User: The target is the ribonuclease P protein component from Xylella fastidiosa, and the binder is a nanobody.
Target sequence: MNSCKRFPRSARICLRSEYYVAFEQGRRYSSVLLRLHHLPTSGPVRLGLVVSRRVDIRAVNRNRIKRALREVMRQIAYKLVPGDYVVVVRQTAKDVSNAELSVALLSLLRRIGALPLAPIDNAMLPFFERNCSRK
Starting nanobody: QVQLQESGGGLEQPGGSLRLSCATSGVGYTVLLDGWYRQAPGKQRELVATFLKSGYTDYADFVEGRFTISRDNAKNTVYLQMNGLRPEDTAVYYCHAFLISRTTGRISEYWGQGTQVTVSS

Backbone model:
Amino acid sequence: MNSCKRFPRSARICLRSEYYVAFEQGRRYSSVLLRLHHLPTSGPVRLGLVVSRRVDIRAVNRNRIKRALREVMRQIAYKLVPGDYVVVVRQTAKDVSNAELSVALLSLLRRIGALPLAPIDNAMLPFFERNCSRK
Amino acid sequence: QVQLQESGGGLEQPGGSLRLSCATSGVGYTVLLDGWYRQAPGKQRELVATFLKSGYTDYADFVEGRFTISRDNAKNTVYLQMNGLRPEDTAVYYCHAFLISRTTGRISEYWGQGTQVTVSS
Repeated sequence: MNSCKRFPRSARICLRSEYYVAFEQGRRYSSVLLRLHHLPTSGPVRLGLVVSRRVDIRAVNRNRIKRALREVMRQIAYKLVPGDYVVVVRQTAKDVSNAELSVALLSLLRRIGALPLAPIDNAMLPFFERNCSRK
Repeated sequence: QVQLQESGGGLEQPGGSLRLSCATSGVGYTVLLDGWYRQAPGKQRELVATFLKSGYTDYADFVEGRFTISRDNAKNTVYLQMNGLRPEDTAVYYCHAFLISRTTGRISEYWGQGTQVTVSS
């Protein structure tokens, strides 16, 4: 069963009105790179991304940033509190690597209370090292 | 192998200073120091400061400008300069890294052993 790679329905927030509701009613936490809004719902985890031309005029770089952030959400969505997550990318993220964008999002998810802390052991502790994130 | 080694903790008076260090190494992974966390007795672990290799930083609200995180890229070492210490800063301080497998892209994490900071009156 490959259900881990698919959400029960569209995993993307498509309607502008849904973004606005998350902005108005959701919890908010910001870093120097990203602003995260989380609107708890009884539905599945969904993701909205806002990467404007103010971050970078080059579409290739905006798409790189989007793919990096989507990949994080794809790997961890099964552990997240249900609801709508809107990530607004700030101009400071323009030249930040995929790996560091990933860390920034994970840290915000933890700080907003949507992602539990891993246990403290000296062994390497993958918090979502399961076949679910592969395909 | 991945290693995170903290040092620099100890006993201080209120208003005093400490400088924590976290040295890292890793083979087969992109190792990204996330930053510093702390855990006081009976409390949940909480973020103190985040640090990205690109130089962007964030601090928890309780830091109130008293702590500064920095990095020496040549030594793969991250520092936390702690000034204006208060009794409520007493905790075990951990550095934390995310690891990204170079072969699979899987994300995991690693914690150091921790270093004790004690601030007494």
The structures here are predicted, and the calls of better or worse binding are computed from their interfaces, not measured. Residues are numbered sequentially along each chain. The first variant is K53E + D58H, two edits in CDR2. What do the old residues do, and what happens?

Model: In the parent sequence, Lys53 hydrogen-bonds through its backbone to the target's Glu100 and lies against it, while Asp58 forms a salt bridge with the target's Arg111. With both replaced, predicted affinity stays about level, so the parent sequence is unchanged. Glu53 now hydrogen-bonds to the target's Ser31, and His58 has no steady contact. The new bond may roughly offset the lost salt bridge, though the pair can't be separated.

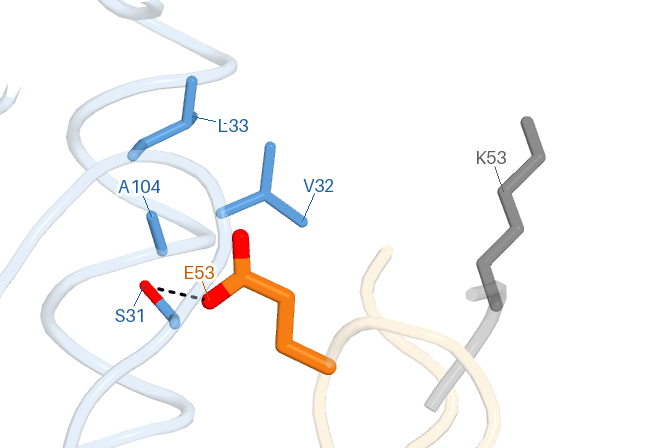
K53E in close-up, with the old side chain in gray, the new one in orange and target residues Ser31, Val32, Leu33 and Ala104 in blue. Only one of the repeated predictions is pictured each time, with dashes for its possible hydrogen bonds; the text follows the consensus of the predictions, so the two can differ.

User: Next is Y56N + D58S, also in CDR2. What is at stake there?

Model: Tyr56 rests on Val32 and Leu33, a greasy patch in a target loop, and Asp58 again holds Arg111. The modelled interface deteriorates with this variant, and neither edit is kept. The prediction doesn't place the new side chains reliably, so their contacts can't be read. A plausible reason is that asparagine offers less nonpolar surface than tyrosine, and serine has no charge to pair with arginine. Which loss matters more is unknown.

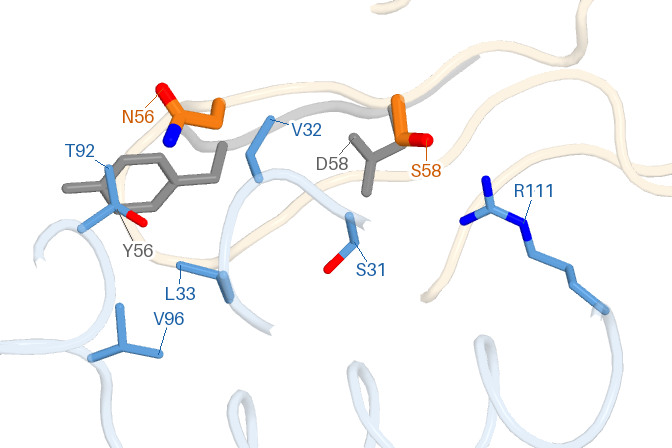
Y56N and D58S, with the variant laid onto the earlier pose near target residues Ser31, Val32, Leu33, Thr92, Val96 and Arg111.

User: Then Y29S + L52Y, one edit in CDR1 and one in CDR2. What do those two positions touch?

Model: Tyr29 has no steady contact with the target. Leu52 packs against Leu33 and Val103. The variant is predicted to bind better, and both edits are carried forward into a new parent sequence. Ser29 still touches nothing steadily, whereas Tyr52 reaches Val32, Leu33 and Ala104. The larger aromatic ring probably covers more of that nonpolar surface, although Y29S was not tested apart from it. Asp58 also changes partners: it leaves Arg111 and now packs on Ser31 and Val32, with its side chain hydrogen-bonded to the backbone of Val32.

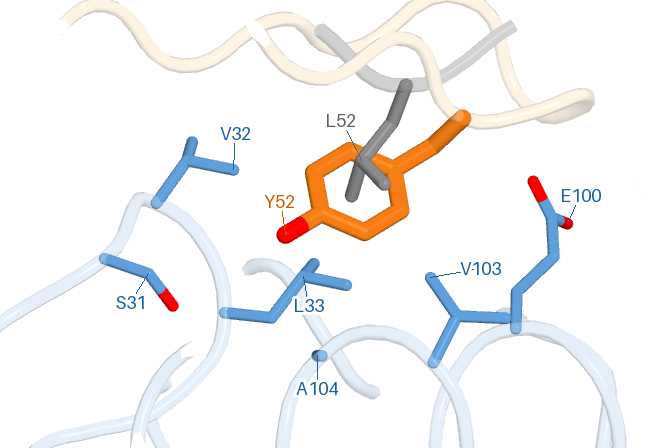
L52Y beside target residues Ser31, Val32, Leu33, Glu100, Val103 and Ala104.

User: On that new parent, take D58I + I107Q, which pairs CDR2 with CDR3.

Model: Asp58 has the Ser31 and Val32 contacts just described. Ile107 packs on the target's Val72, Gln75 and Leu106, and its backbone hydrogen-bonds to Gln75. Predicted affinity falls sharply, and the parent sequence stays. No trustworthy placement emerges for either new residue. As an inference, the pair swaps chemistry the wrong way round at both sites: isoleucine's side chain cannot hydrogen-bond as aspartate's does, and glutamine is a polar group in a largely nonpolar spot. The blame can't be divided between them.

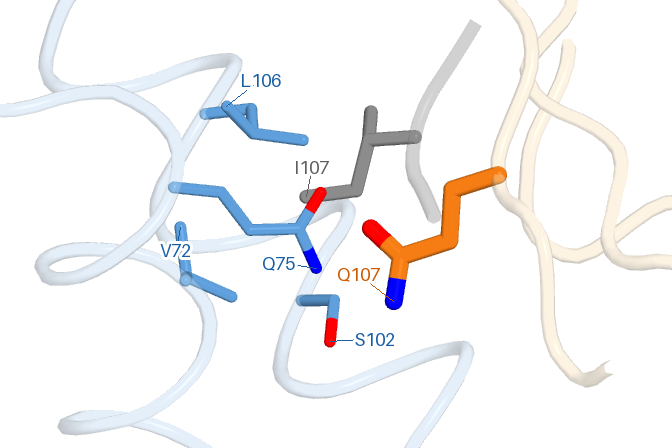
I107Q, with the variant laid onto the earlier pose near target residues Val72, Gln75, Ser102 and Leu106.

User: What about S54N + G105Q, again one edit in CDR2 and one in CDR3?

Model: Both old residues work through their backbones: Ser54 hydrogen-bonds to Glu100, and Gly105 to Gln75. This variant is predicted to bind worse, so neither edit is adopted. Gln105 keeps the bond to Gln75, but Asn54 loses the one to Glu100 and makes only slight contact with Val96 and Glu100. That points towards position 54, where the bulkier side chain may fit less well, but the edits were not tested separately.

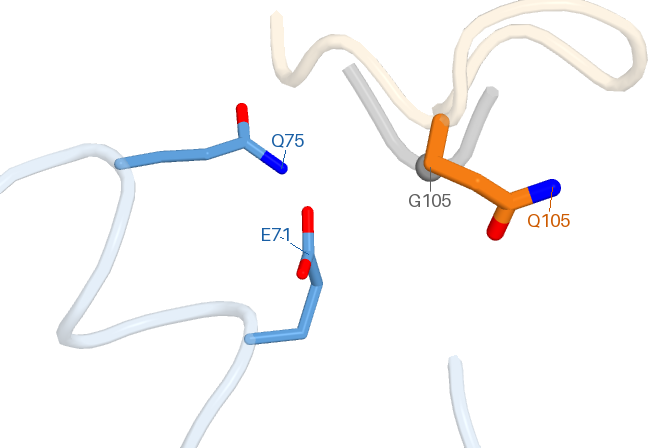
G105Q next to target residues Glu71 and Gln75.

User: Now a single edit in CDR1, D34E. It keeps the charge and lengthens the side chain. Does that matter?

Model: Asp34 packs against the target's Val103 in the parent sequence. The edit is predicted to boost binding, and D34E joins the parent. Curiously, Glu34 itself has no steady contact. The whole pose shifts instead: Tyr56 gains a side-chain hydrogen bond to the backbone of Thr92, and Ile107 moves onto Val103. Some contacts disappear, including those of Ile100 with Ala99 and Gly105 with Gln75. The benefit seems to come indirectly, and the contacts don't show why one longer side chain would cause it.

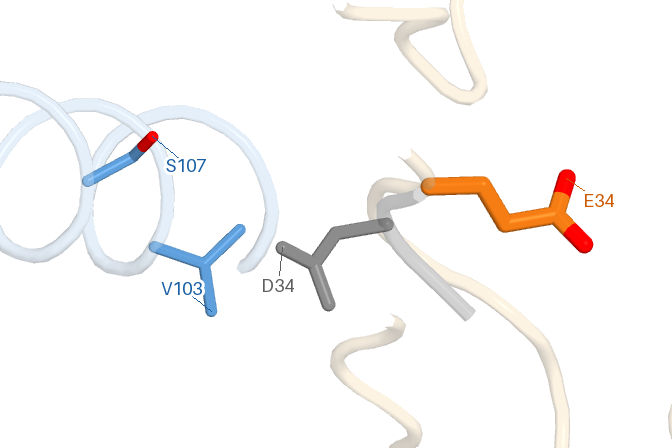
D34E near target residues Val103 and Ser107.

User: With Glu34 in place, consider I107W + Y110L in CDR3.

Model: Ile107 now packs on Val103 and Phe128, and Tyr110 on Ala123 and Met124. The modelled interface comes out much the same, and the parent sequence is kept. Trp107 spreads over Val72, Ser102, Val103 and Phe128, while Leu110 has no steady contact. Perhaps the wide aromatic surface gained at one position makes up for the tyrosine contacts lost at the other.

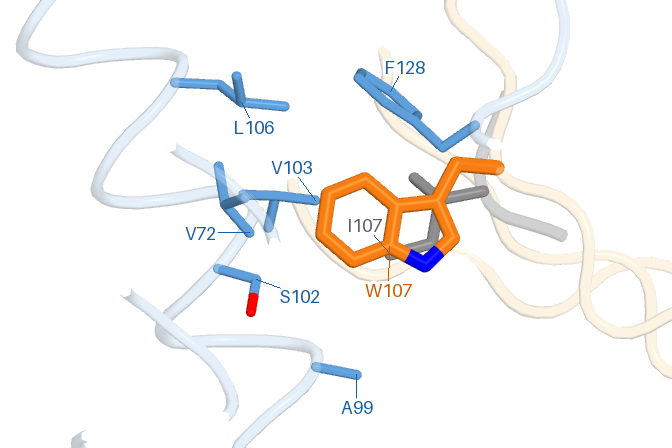
I107W among target residues Val72, Ala99, Ser102, Val103, Leu106 and Phe128.

User: Next, L33T + Y52R, in CDR1 and CDR2.

Model: The binder's Leu33 packs on Val103. Tyr52 covers Val32, the target's own Leu33, Glu100 and Ala104. Together the edits are predicted to diminish binding, and the parent sequence stands. Thr33 makes only faint contact with Val103, and Arg52 keeps Val32 and Leu33 but not Glu100 or Ala104. Tyr56 also loses its bond to Thr92. Both edits put more polar side chains against nonpolar target residues, a likely reason, though their shares are unknown.

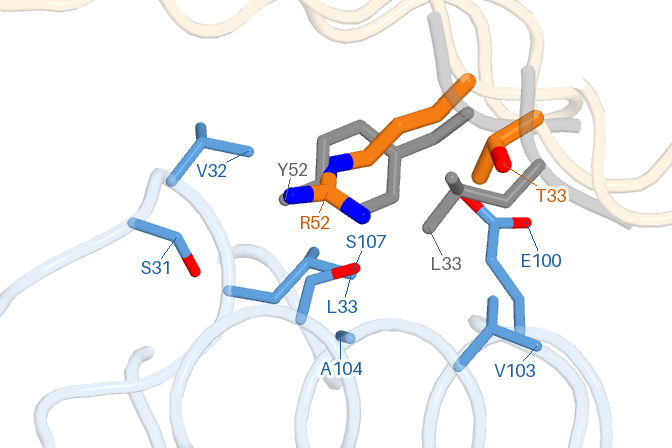
L33T and Y52R around target residues Ser31, Val32, Leu33, Glu100, Val103, Ala104 and Ser107.

User: And Y52V + Y56L, which takes two aromatic rings out of CDR2?

Model: Tyr52 has the contacts just listed. Tyr56 packs on Val32, Leu33 and Thr92 and hydrogen-bonds to the backbone of Thr92. No clear change in predicted affinity follows, and the parent sequence remains. Val52 touches only Glu100, while Leu56 keeps all three packing partners without the hydrogen bond. Around them, Ser54 loses its bonds to Glu100, and Lys53 trades its backbone bond for a salt bridge with the same residue. That charge pairing, along with leucine's nonpolar packing, may balance the losses.

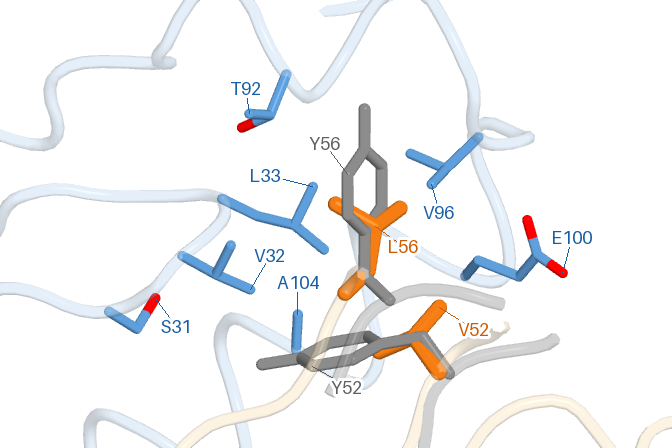
Y52V and Y56L by target residues Ser31, Val32, Leu33, Thr92, Val96, Glu100 and Ala104.

User: Position 52 once more, this time alone: Y52W.

Model: The starting point is the same tyrosine, on Val32, Leu33, Glu100 and Ala104. Here the variant is predicted to bind worse, and Tyr52 stays. Trp52 packs on Leu33, Val103 and Ala104, giving up Val32 and Glu100. Elsewhere, Tyr56 loses its bond to Thr92 and Phe98 its contact with Leu106, while Ile107 picks up Ala99. Tryptophan is aromatic too, so aromaticity alone is not enough; its larger size may disturb the neighbours.

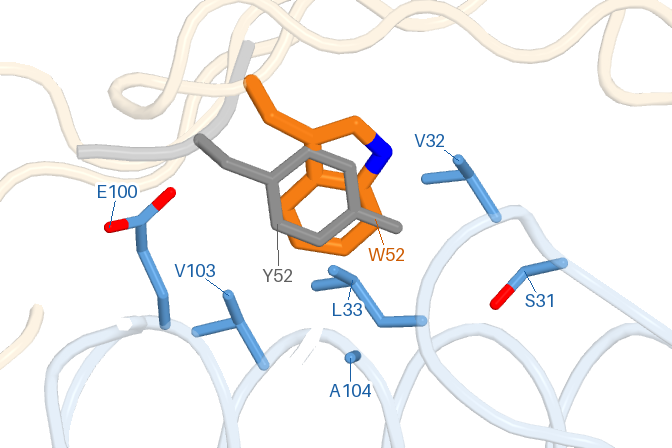
Y52W against target residues Ser31, Val32, Leu33, Glu100, Val103 and Ala104.

User: In CDR3, what does F98L do?

Model: Phe98 packs on Val103 and Leu106, which lie on a target helix. The computed result is about even, so the edit is not carried forward. Leu98 keeps Val103 but drops Leu106, and Arg45 loses Leu117. In return, His96 hydrogen-bonds to Arg110, and Gly105 bonds backbone to backbone with Phe128. A smaller nonpolar side chain seems tolerable here, with the new polar contacts perhaps covering the difference.

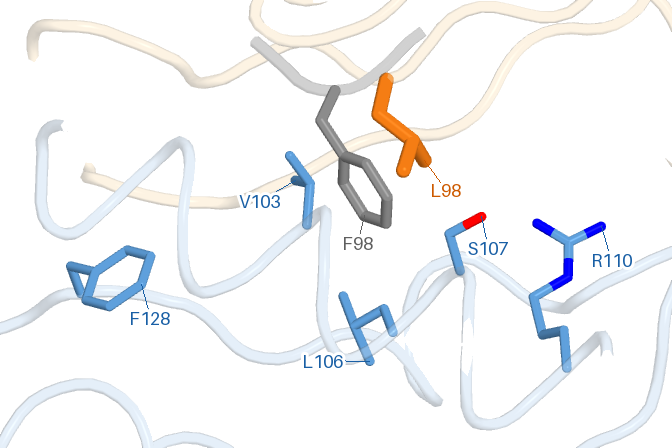
F98L facing target residues Val103, Leu106, Ser107, Arg110 and Phe128.

User: Then D58S + I107T, back at two positions seen before.

Model: Asp58 packs on Ser31 and Val32 and bonds to the backbone of Val32, and Ile107 sits on Val103 and Phe128. The modelled interface deteriorates badly, and the parent sequence is unchanged. Ser58 makes only weak contact with Arg111, and Thr107 shifts to Leu125. Tyr56 loses Thr92 as well. Threonine is smaller and more polar than isoleucine, and serine lacks aspartate's charge, so either edit could contribute.

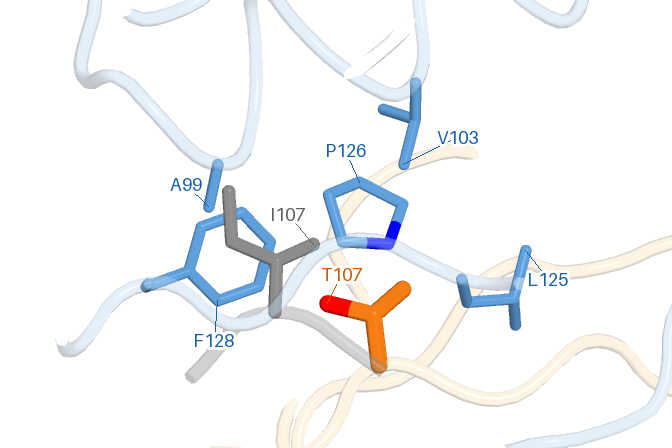
I107T near target residues Ala99, Val103, Leu125, Pro126 and Phe128.

User: L33F is a lone CDR1 edit, from one nonpolar residue to a larger one. How does it fare?

Model: Leu33 packs on Val103 in the parent sequence. With phenylalanine there, predicted affinity drops steeply, and Leu33 is retained. The nanobody adopts a different pose, in which Phe33 lies against Leu106, Arg110 and Leu115. The ring finds plenty to touch, but probably is too large for the original arrangement.

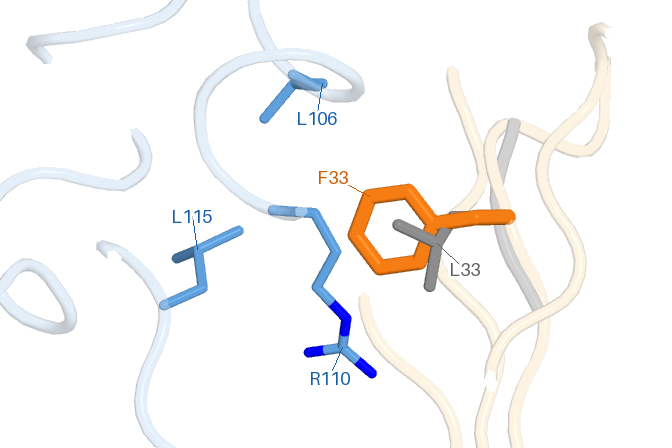
L33F, with the old binder laid onto the new pose, beside target residues Leu106, Arg110 and Leu115.

User: And the same edit with a CDR3 partner, L33F + S108K?

Model: Leu33 is on Val103 as before, and Ser108 only grazes Phe127. This variant, too, is predicted to bind much worse, and nothing is adopted. The pose again differs: Phe33 packs on Leu106 and Arg110, and Lys108 has no steady contact. Since L33F alone gives a similar result, S108K evidently offers no rescue, but its own effect stays hidden.

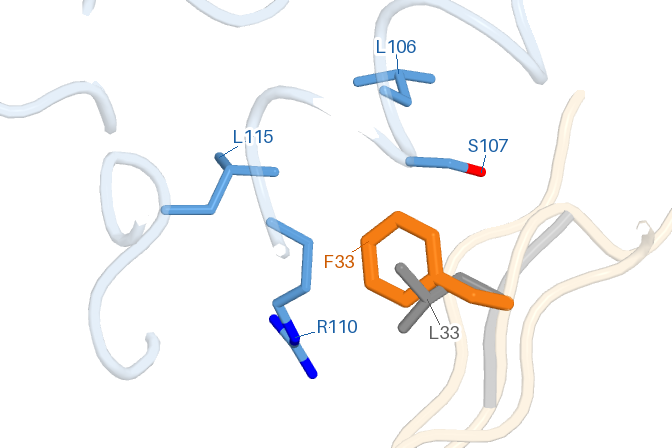
L33F from the paired variant, with the old binder laid onto the new pose, near target residues Leu106, Ser107, Arg110 and Leu115.

User: Now I107L + E109D, two conservative edits in CDR3.

Model: Ile107 packs on Val103 and Phe128. Glu109 forms a salt bridge with Arg110 and packs on Phe127. The modelled interface improves, and both edits enter the parent sequence. Leu107 holds Val103 and swaps Phe128 for Met124. Asp109 keeps the salt bridge, packs on Pro119 and hydrogen-bonds through its side chain to the backbone of Ile120. Nearby, His96 bonds to Arg110 and Trp111 to the backbone of Leu117. Keeping both the nonpolar character and the negative charge probably helps, but the two edits can't be ranked.

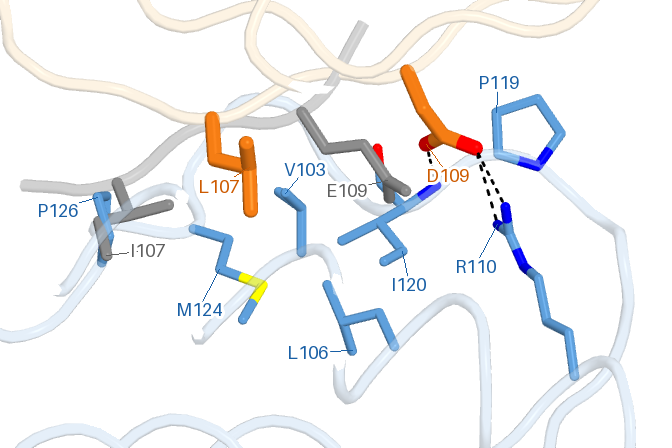
I107L and E109D with target residues Val103, Leu106, Arg110, Pro119, Ile120, Met124 and Pro126.

User: Which sequence is best overall, and what does this target want from a binder?

Model: The last variant is the overall best, carrying Y29S, D34E, L52Y, I107L and E109D, and it is predicted to bind far better than the start.
Final sequence: QVQLQESGGGLEQPGGSLRLSCATSGVGSTVLLEGWYRQAPGKQRELVATFYKSGYTDYADFVEGRFTISRDNAKNTVYLQMNGLRPEDTAVYYCHAFLISRTTGRLSDYWGQGTQVTVSS

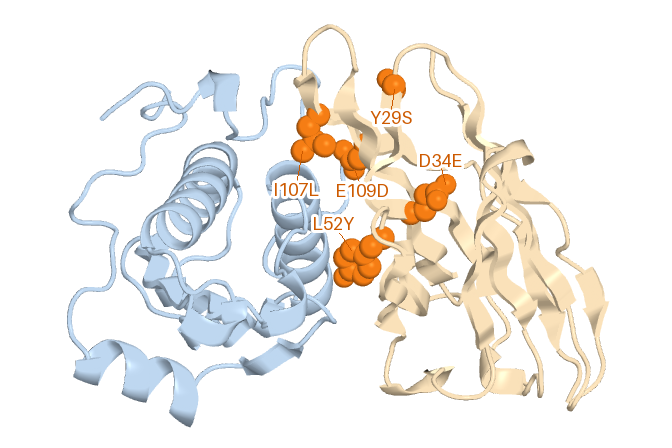
The whole final complex, with the target in pale blue, the binder in pale orange and the side chains that differ from the start as orange spheres.

User: And the lessons, position by position?

Model: The predictions favor nonpolar side chains of the right size over the target's Val32, Leu33 and Val103. At position 33, leucine suits best: phenylalanine alone is far worse, and threonine does poorly in a pair. At 52, tyrosine looks best; tryptophan alone is worse, arginine is worse in a pair, and valine breaks even alongside Y56L. Position 56 accepts tyrosine or perhaps leucine, while asparagine appears in a losing pair.

At 107, leucine or isoleucine is favored, tryptophan may be tolerated, and the polar glutamine and threonine both occur in variants that fall far. Position 98 takes phenylalanine or leucine.

Acidic residues matter at the edges. Asp109 pairs with Arg110, and Asp58 reaches the backbone of Val32. Replacing Asp58 never helps, though it was always changed with a partner. Glu34 helps on its own, for reasons the contacts leave open. Ser54 is best left small, with its backbone bonded to Glu100, though that rests on a paired edit.

So what to avoid is polar side chains facing the nonpolar patch, oversized rings at 33 and 52, and loss of the acids at 58 and 109, the last an inference from its contacts, since no variant removes that charge.